The target, a putative two-component response regulator from Parachlamydiaceae: MNEPKEVLIVEDNEDNSLLAEKILNYYGFKTVVMAHGHSALEYCESHRPDLILMDLSLPDMDGMELTRLLRKKTNYQTVPIIALTAHAMRGIQEYSQEAGLNEFLTKPFLPNDLIDLVRKYLQ

The starting design, a 65-residue minibinder: MSEEERELLDEITLYEITLEIYEQMIRRGKQSPKGPKEQIEKEKEAYEKADEEKEELVEELEALQ

Computed backbone of the complex, before any changes:
């Protein structure tokens, strides 16, 4: 039968990645978790997730820089990227639009907050 | 049980898992000497909202029984 849609989760905090994974798996999505930006880049060299959920504060790089790098790849110009952020910061919207982010989700999040955004982009 | 009851029970279970994860986040934050106090308070607020949503689902389930 058809393969479920895949969400790549780039998040180093194990509690946040576990929560996102449990919610998305419950609603029928396949998940892949990467704790570092460089491992996410390596994964994306040979795979193409249907959506990326990405923490802006990764241990090895800025999530906006990761987004810019992904958007240079031919297969990643249209992949939805939802940023996870602990803060709504004034001015960050301009950088995020330049980098190519589609949406923000504030941490902490509840099941409906996450699934509503994911379904908006994976219809 | 009915399809509606099963769907409510499954959603309640998702919220129970969410509450457990937030409880662990809060516990770990209190154990860290460098943990941000503001983030712990946001996690407590999220816990409370999730608990309220779960209680509403429980009430809906009870009304069907």
């Amino acid at each position: 039968m058809n393969e479920p849609k895949e969400v790549l989760i780039v998040e180093d905090n194990e509690d946040n990645s576990l929560l996102a994974e449990k919610i998305l798996n419950y609603y029928g999505f396949k998940t892949v978790v990467m704790a570092h930006g460089h491992s996410a880049l390596e994964y994306c060299e040979s795979h193409r997730p249907d959506l990326i959920l990405m923490d802006l504060s990764l241990p090895d790089m800025d999530g906006m820089e990761l987004t810019r790098l992904l958007r240079k790849k031919t297969n990643y110009q249209t992949v939805p990227i939802i940023a996870l952020t602990a803060h709504a910061m004034r001015g960050i919207q301009e950088y995020s639009q330049e980098a190519g982010l589609n949406e923000f989700l504030t941490k902490p999040f509840l099941p409906n907050d996450l699934i509503d955004l994911v379904r908006k982009y994976l219809q | 049980m009915s399809e509606e009851e099963r769907e409510l029970l499954d959603e309640i279970t998702l919220y129970e898992i969410t509450l457990e994860i937030y409880e662990q986040m809060i516990r770990r934050g209190k154990q860290s000497p460098k943990g941000p106090k503001e983030q712990i308070e946001k996690e407590k607020e999220a816990y409370e909202k999730a608990d309220e949503e779960k209680e509403e689902l429980v009430e809906e389930l009870e009304a069907l029984q």

The site on the target combines helices and loops. The helices contribute D15, N16, L18, L19, K22, I23, Y26, Y27, P111 and N112, while the loops supply A86 and the stretch from K107 to L110. The binder lays its first helix across this surface, with contacts running from D10 to R28, and its second helix reaches the target's loops.

Each mutant is compared with the baseline, the best design up to that point. All structures and all gains or losses in binding are computed predictions, and none has been checked by experiment.

## Mutant 1: D10→N

With D10→N, predicted binding is essentially unchanged. The binder's D10, in the first helix, rests against the target's Y26 and shares a hydrogen bond with it that involves the backbone. Asparagine has nearly the same shape without the charge, and it keeps the packing but loses that bond. Neither the charge nor the bond seems to matter much, and the starting design remains the baseline.

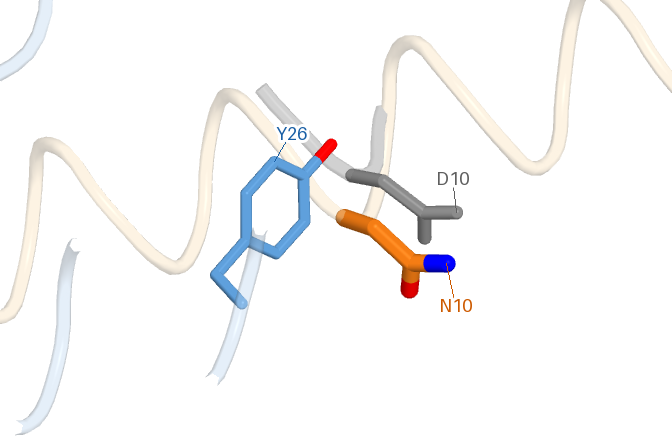
D10→N beside the target's Y26, with the old side chain in gray, the new one in orange and target residues in blue. Here and below, any dashes link polar atoms that lie close in one sampled model; the text goes by what most predictions agree on, which may be fewer bonds.

## Mutant 2: M25→W

M25→W is predicted to bind far more weakly. The binder's M25 sits late in the first helix, lying against the target's D15 and N16. With tryptophan there, the complex cannot be modelled reliably. One plausible reading is that a slender, flexible methionine follows this surface in a way that a rigid double ring cannot.

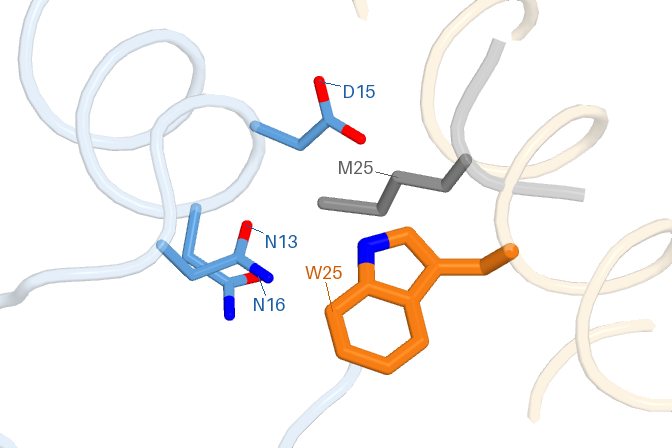
M25→W near the target's N13, D15 and N16.

## Mutant 3: Y22→D

The Y22→D mutant scores far below the baseline. From the middle of the first helix, the binder's Y22 packs against the target's L19 and P108 and hydrogen-bonds to the backbone of F109. The mutant yields no trustworthy binding geometry. Aspartate is probably too short to reach that backbone, and it offers a charge where the ring offered a nonpolar face.

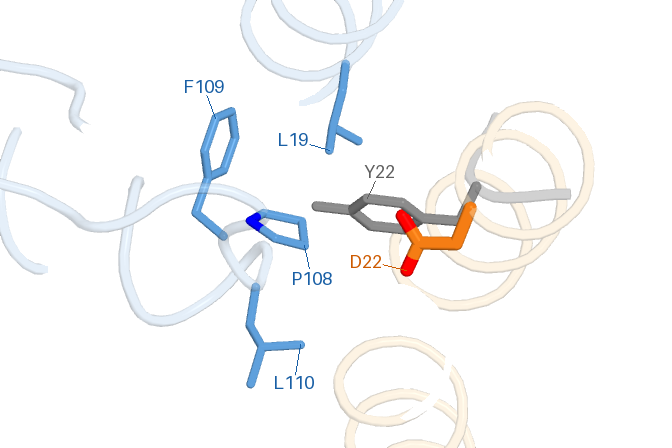
Y22→D with the target's L19, P108, F109 and L110.

## Mutant 4: I17→N

I17→N makes little difference to the score. The binder's I17, in the first helix, leans on the target's K22, which the asparagine only grazes. Meanwhile, the binder's Y22 picks up a contact with the target's L110. Either that compensates, or packing against a flexible lysine is worth little to begin with. The substitution is not kept.

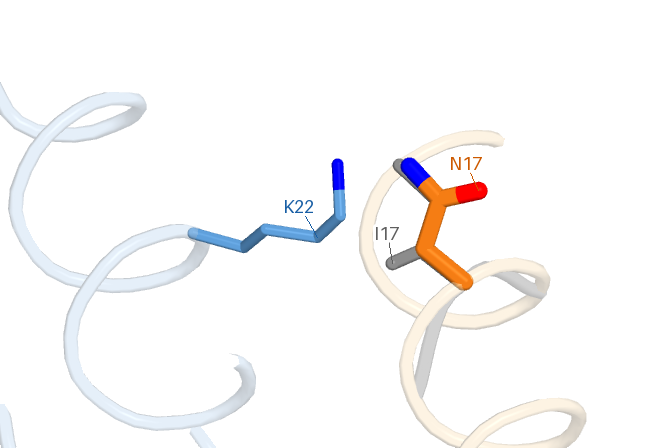
I17→N next to the target's K22.

## Mutant 5: M25→Y

M25→Y is expected to hurt binding badly. The tyrosine still touches the target's D15 and adds a hydrogen bond to its backbone, but methionine's contact with N16 is gone. One turn away, the binder's I21 also loses its hold on the target's D15 and L18. The ring appears to disturb the surrounding packing by more than a new hydrogen bond can repay.

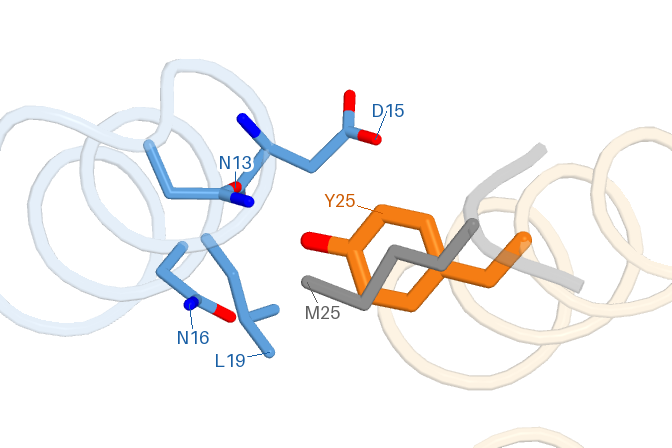
M25→Y among the target's N13, D15, N16 and L19.

## Mutant 6: E53→P

By the score, E53→P is inferior to the baseline. The binder's E53, in the second helix, only brushes the target's L110 and N112, and proline makes no lasting contact at all. So small a loss hardly explains the result. The cost more likely lies within the binder, since proline lacks the backbone NH that a helix uses for hydrogen bonding and tends to kink it.

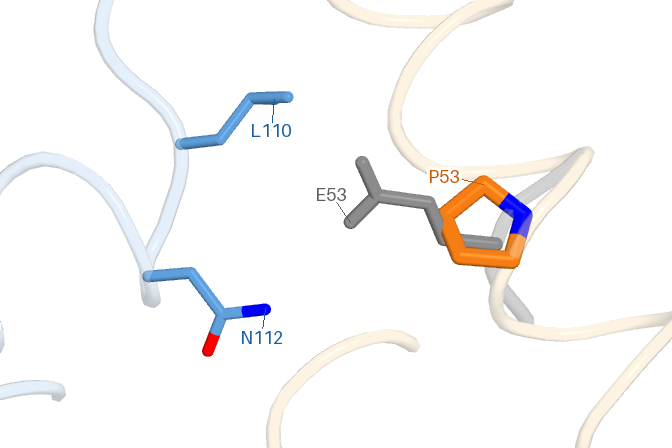
E53→P near the target's L110 and N112.

## Mutant 7: T18→E

Predicted binding is much weaker with T18→E. The binder's T18 lies at the center of the first helix's contact face, against the target's L19 and P111. With glutamate, no dependable model of the complex emerges. Burying a carboxylate between leucine and proline would strip away its water without supplying a partner, which is the likely problem.

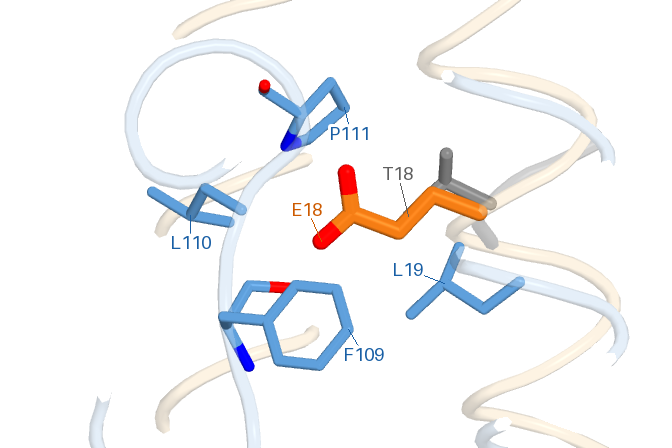
T18→E with the target's L19, F109, L110 and P111.

## Mutant 8: E45→R

E45→R scores about level with the baseline and is not carried forward. Position 45 is in the binder's second helix, and neither glutamate nor arginine keeps a persistent contact with the target. Even a reversal of charge seems to go unnoticed this far from the interface.

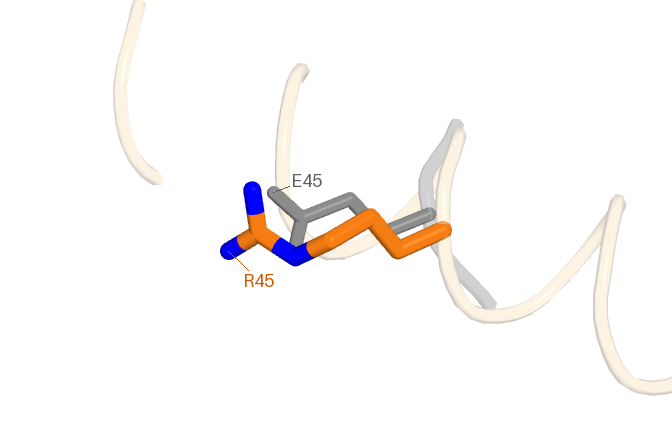
E45→R, with no target residue close enough to be drawn.

## Mutant 9: M25→N

The M25→N mutant is predicted to bind much more weakly. Where methionine packs against the target's D15 and N16, the shorter asparagine barely reaches them, and the binder's K42 also slips off the target's P108. Polar neighbors evidently do not guarantee that a polar residue will fit. Taken with the tryptophan and tyrosine results, this suggests that the position needs both reach and flexibility.

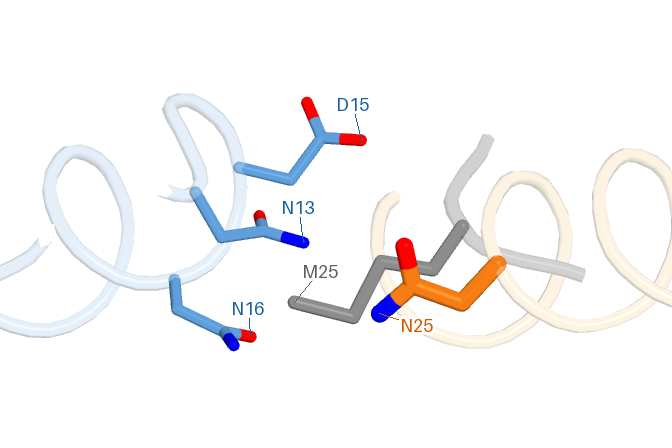
M25→N facing the target's N13, D15 and N16.

## Mutant 10: L14→K

L14→K falls far below the baseline in score. The binder's L14, in the first helix, nestles among the target's I23, Y26, Y27 and P111, a hydrophobic and partly aromatic patch. The lysine version cannot be placed on the target with any certainty, presumably because its charged tip is poorly accommodated in such greasy surroundings.

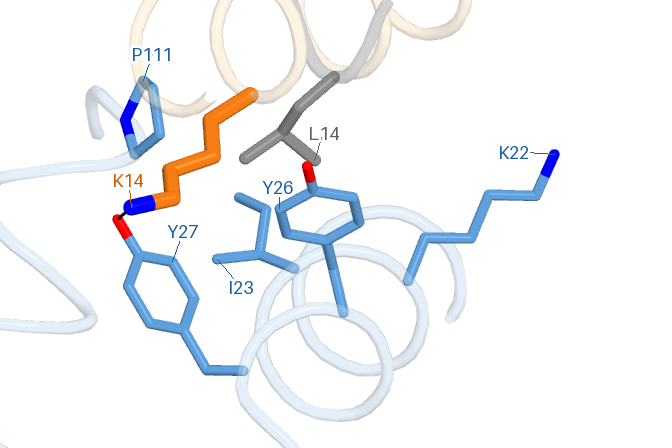
L14→K with the target's K22, I23, Y26, Y27 and P111.

## Mutant 11: M25→H

M25→H is expected to hurt, though less than the earlier substitutions at this position. Histidine packs against the target's D15 and hydrogen-bonds to it, but gives up methionine's contact with N16, and the binder's I21 parts from the target's L18. As with tyrosine, a hydrogen bond arrives at the expense of packing. The smaller ring may be less disruptive, but methionine stays.

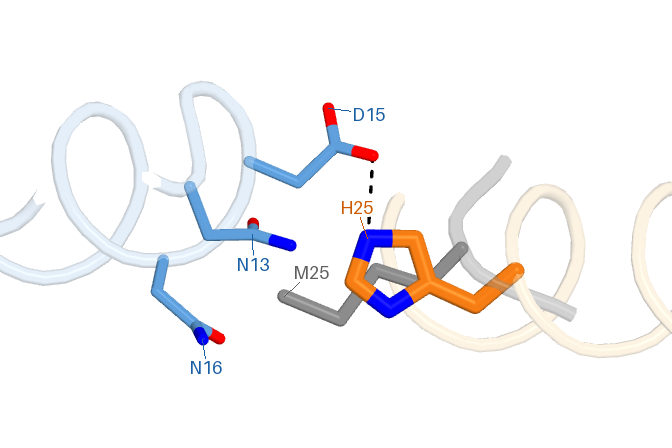
M25→H alongside the target's N13, D15 and N16.

## Mutant 12: K42→R

The score is largely indifferent to K42→R. From the second helix, the binder's K42 hydrogen-bonds to the backbone of the target's A86 and packs against P108. Arginine trades these for glancing contacts with A86, H87, K107 and P108, while the binder's M25 loses touch with the target's N16. A long, positive side chain may be enough here without lysine's exact geometry. The baseline is still the starting design.

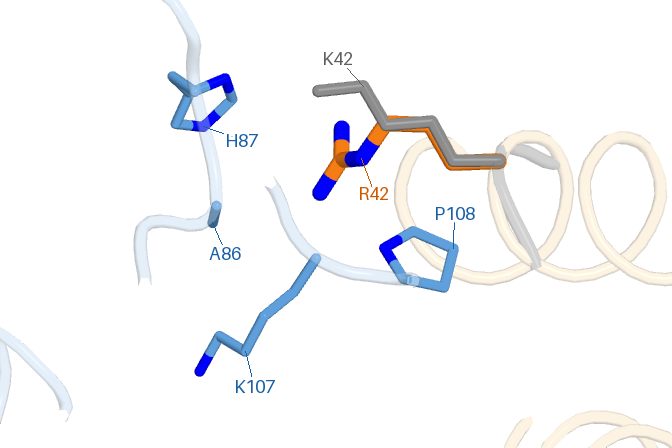
K42→R near the target's A86, H87, K107 and P108.

## Mutant 13: T18→K

T18→K is far inferior by the score. Lysine replaces the threonine that packs against the target's L19 and P111, and the predicted binding mode becomes unreliable, just as it does with glutamate. Since both signs of charge fare badly, the likely trouble is putting any long, charged side chain against this nonpolar spot.

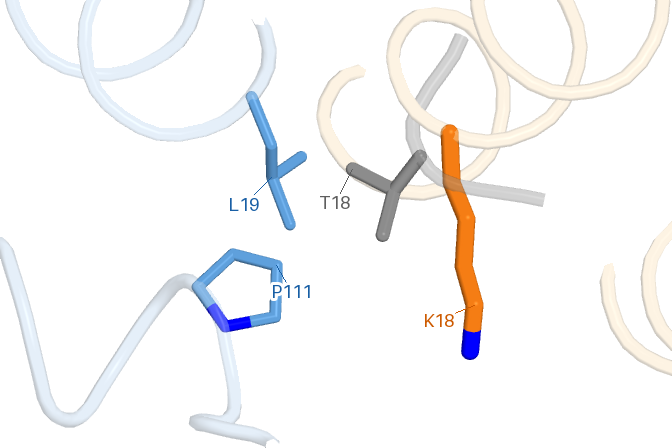
T18→K with the target's L19 and P111.

## Mutant 14: L14→F

L14→F is predicted to bind more tightly, and it becomes the new baseline. Phenylalanine meets the same target residues as leucine: I23, Y26, Y27 and P111. Its broad, uncharged ring probably covers this patch more fully and suits the neighboring tyrosines, which also fits the poor showing of lysine.

Contacts shift elsewhere too. The binder's M25 gains packing with the target's L19, its R28 settles against the target's D15, and its Q39 hydrogen-bonds to the backbone of the target's K107. In exchange, the binder's D10 stops packing against the target's Y26, and its Y15 lets go of the target's P111 and N112. Some of the gain may come from this resettling.

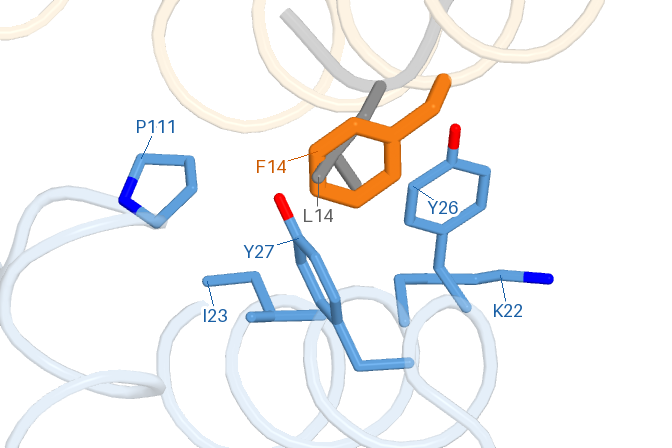
L14→F with the target's K22, I23, Y26, Y27 and P111.

## Mutant 15: T18→I

Added to the F14 design, T18→I scores above the baseline and is carried forward. In that baseline, the binder's T18 packs only against the target's L19. Isoleucine keeps this contact and extends to I23 and P111, while the binder's I21 gains a contact with the target's K22. Isoleucine is branched like threonine, but larger and wholly nonpolar. It seems to fill out the same hydrophobic surface that is inhospitable to glutamate and lysine.

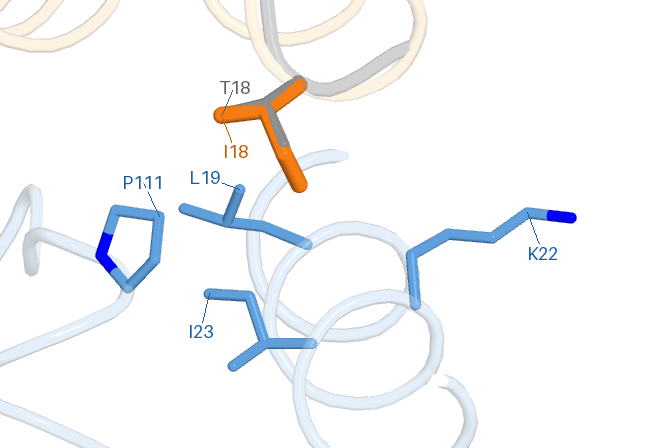
T18→I with the target's L19, K22, I23 and P111.

## Mutant 16: R28→V

R28→V leaves predicted binding about where it was and is not adopted. The binder's R28, near the end of the first helix, packs against the target's D15 and forms a salt bridge with it. Valine hardly reaches D15, although the binder's Q24 now packs against it. A salt bridge at the rim competes with water, so it may be worth little, or the new glutamine contact may make up the difference.

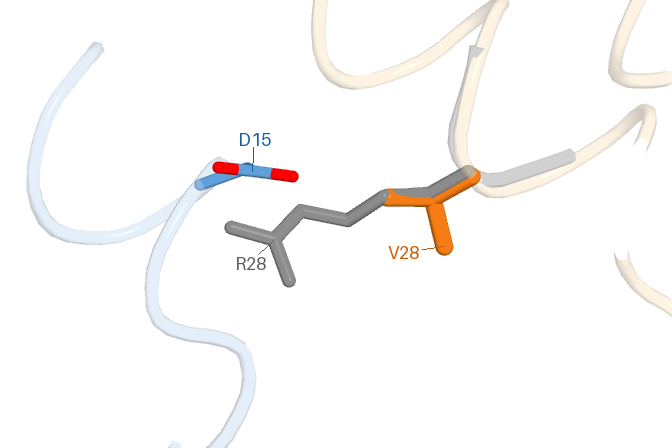
R28→V beside the target's D15.

## What the target wants

The best design carries L14→F/T18→I: MSEEERELLDEITFYEIILEIYEQMIRRGKQSPKGPKEQIEKEKEAYEKADEEKEELVEELEALQ

It scores far above the starting design, and its interface is modelled with confidence.

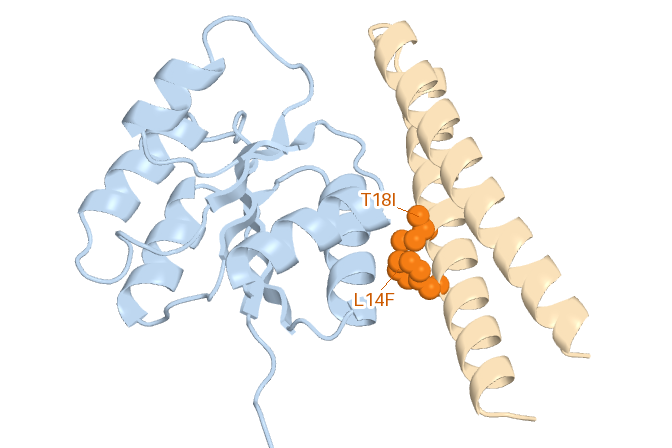
The whole final complex, with the target in pale blue, the binder in pale orange and the side chains that differ from the start as orange spheres.

The predictions favor an interface carried by positions 14, 18, 22 and 25 of the binder's first helix. Position 14 does best with an aromatic ring against the target's I23, Y26, Y27 and P111, and position 18 with a branched hydrophobe against L19, I23 and P111. Binder position 22 favors tyrosine, which packs against the target's L19 and bonds to the F109 backbone, though only aspartate is tested against it. Position 25 prefers long, flexible methionine along the target's D15, N16 and L19.

The binder's positions 10, 17, 28, 42 and 45 tolerate the substitutions tried, with no predicted gain. The changes to avoid, by these predictions, are charged side chains at 14, 18 or 22, rings or a short polar residue at 25, and proline at 53 in the second helix. Close nonpolar packing appears to count for more on this target than an extra hydrogen bond or a salt bridge at the edge.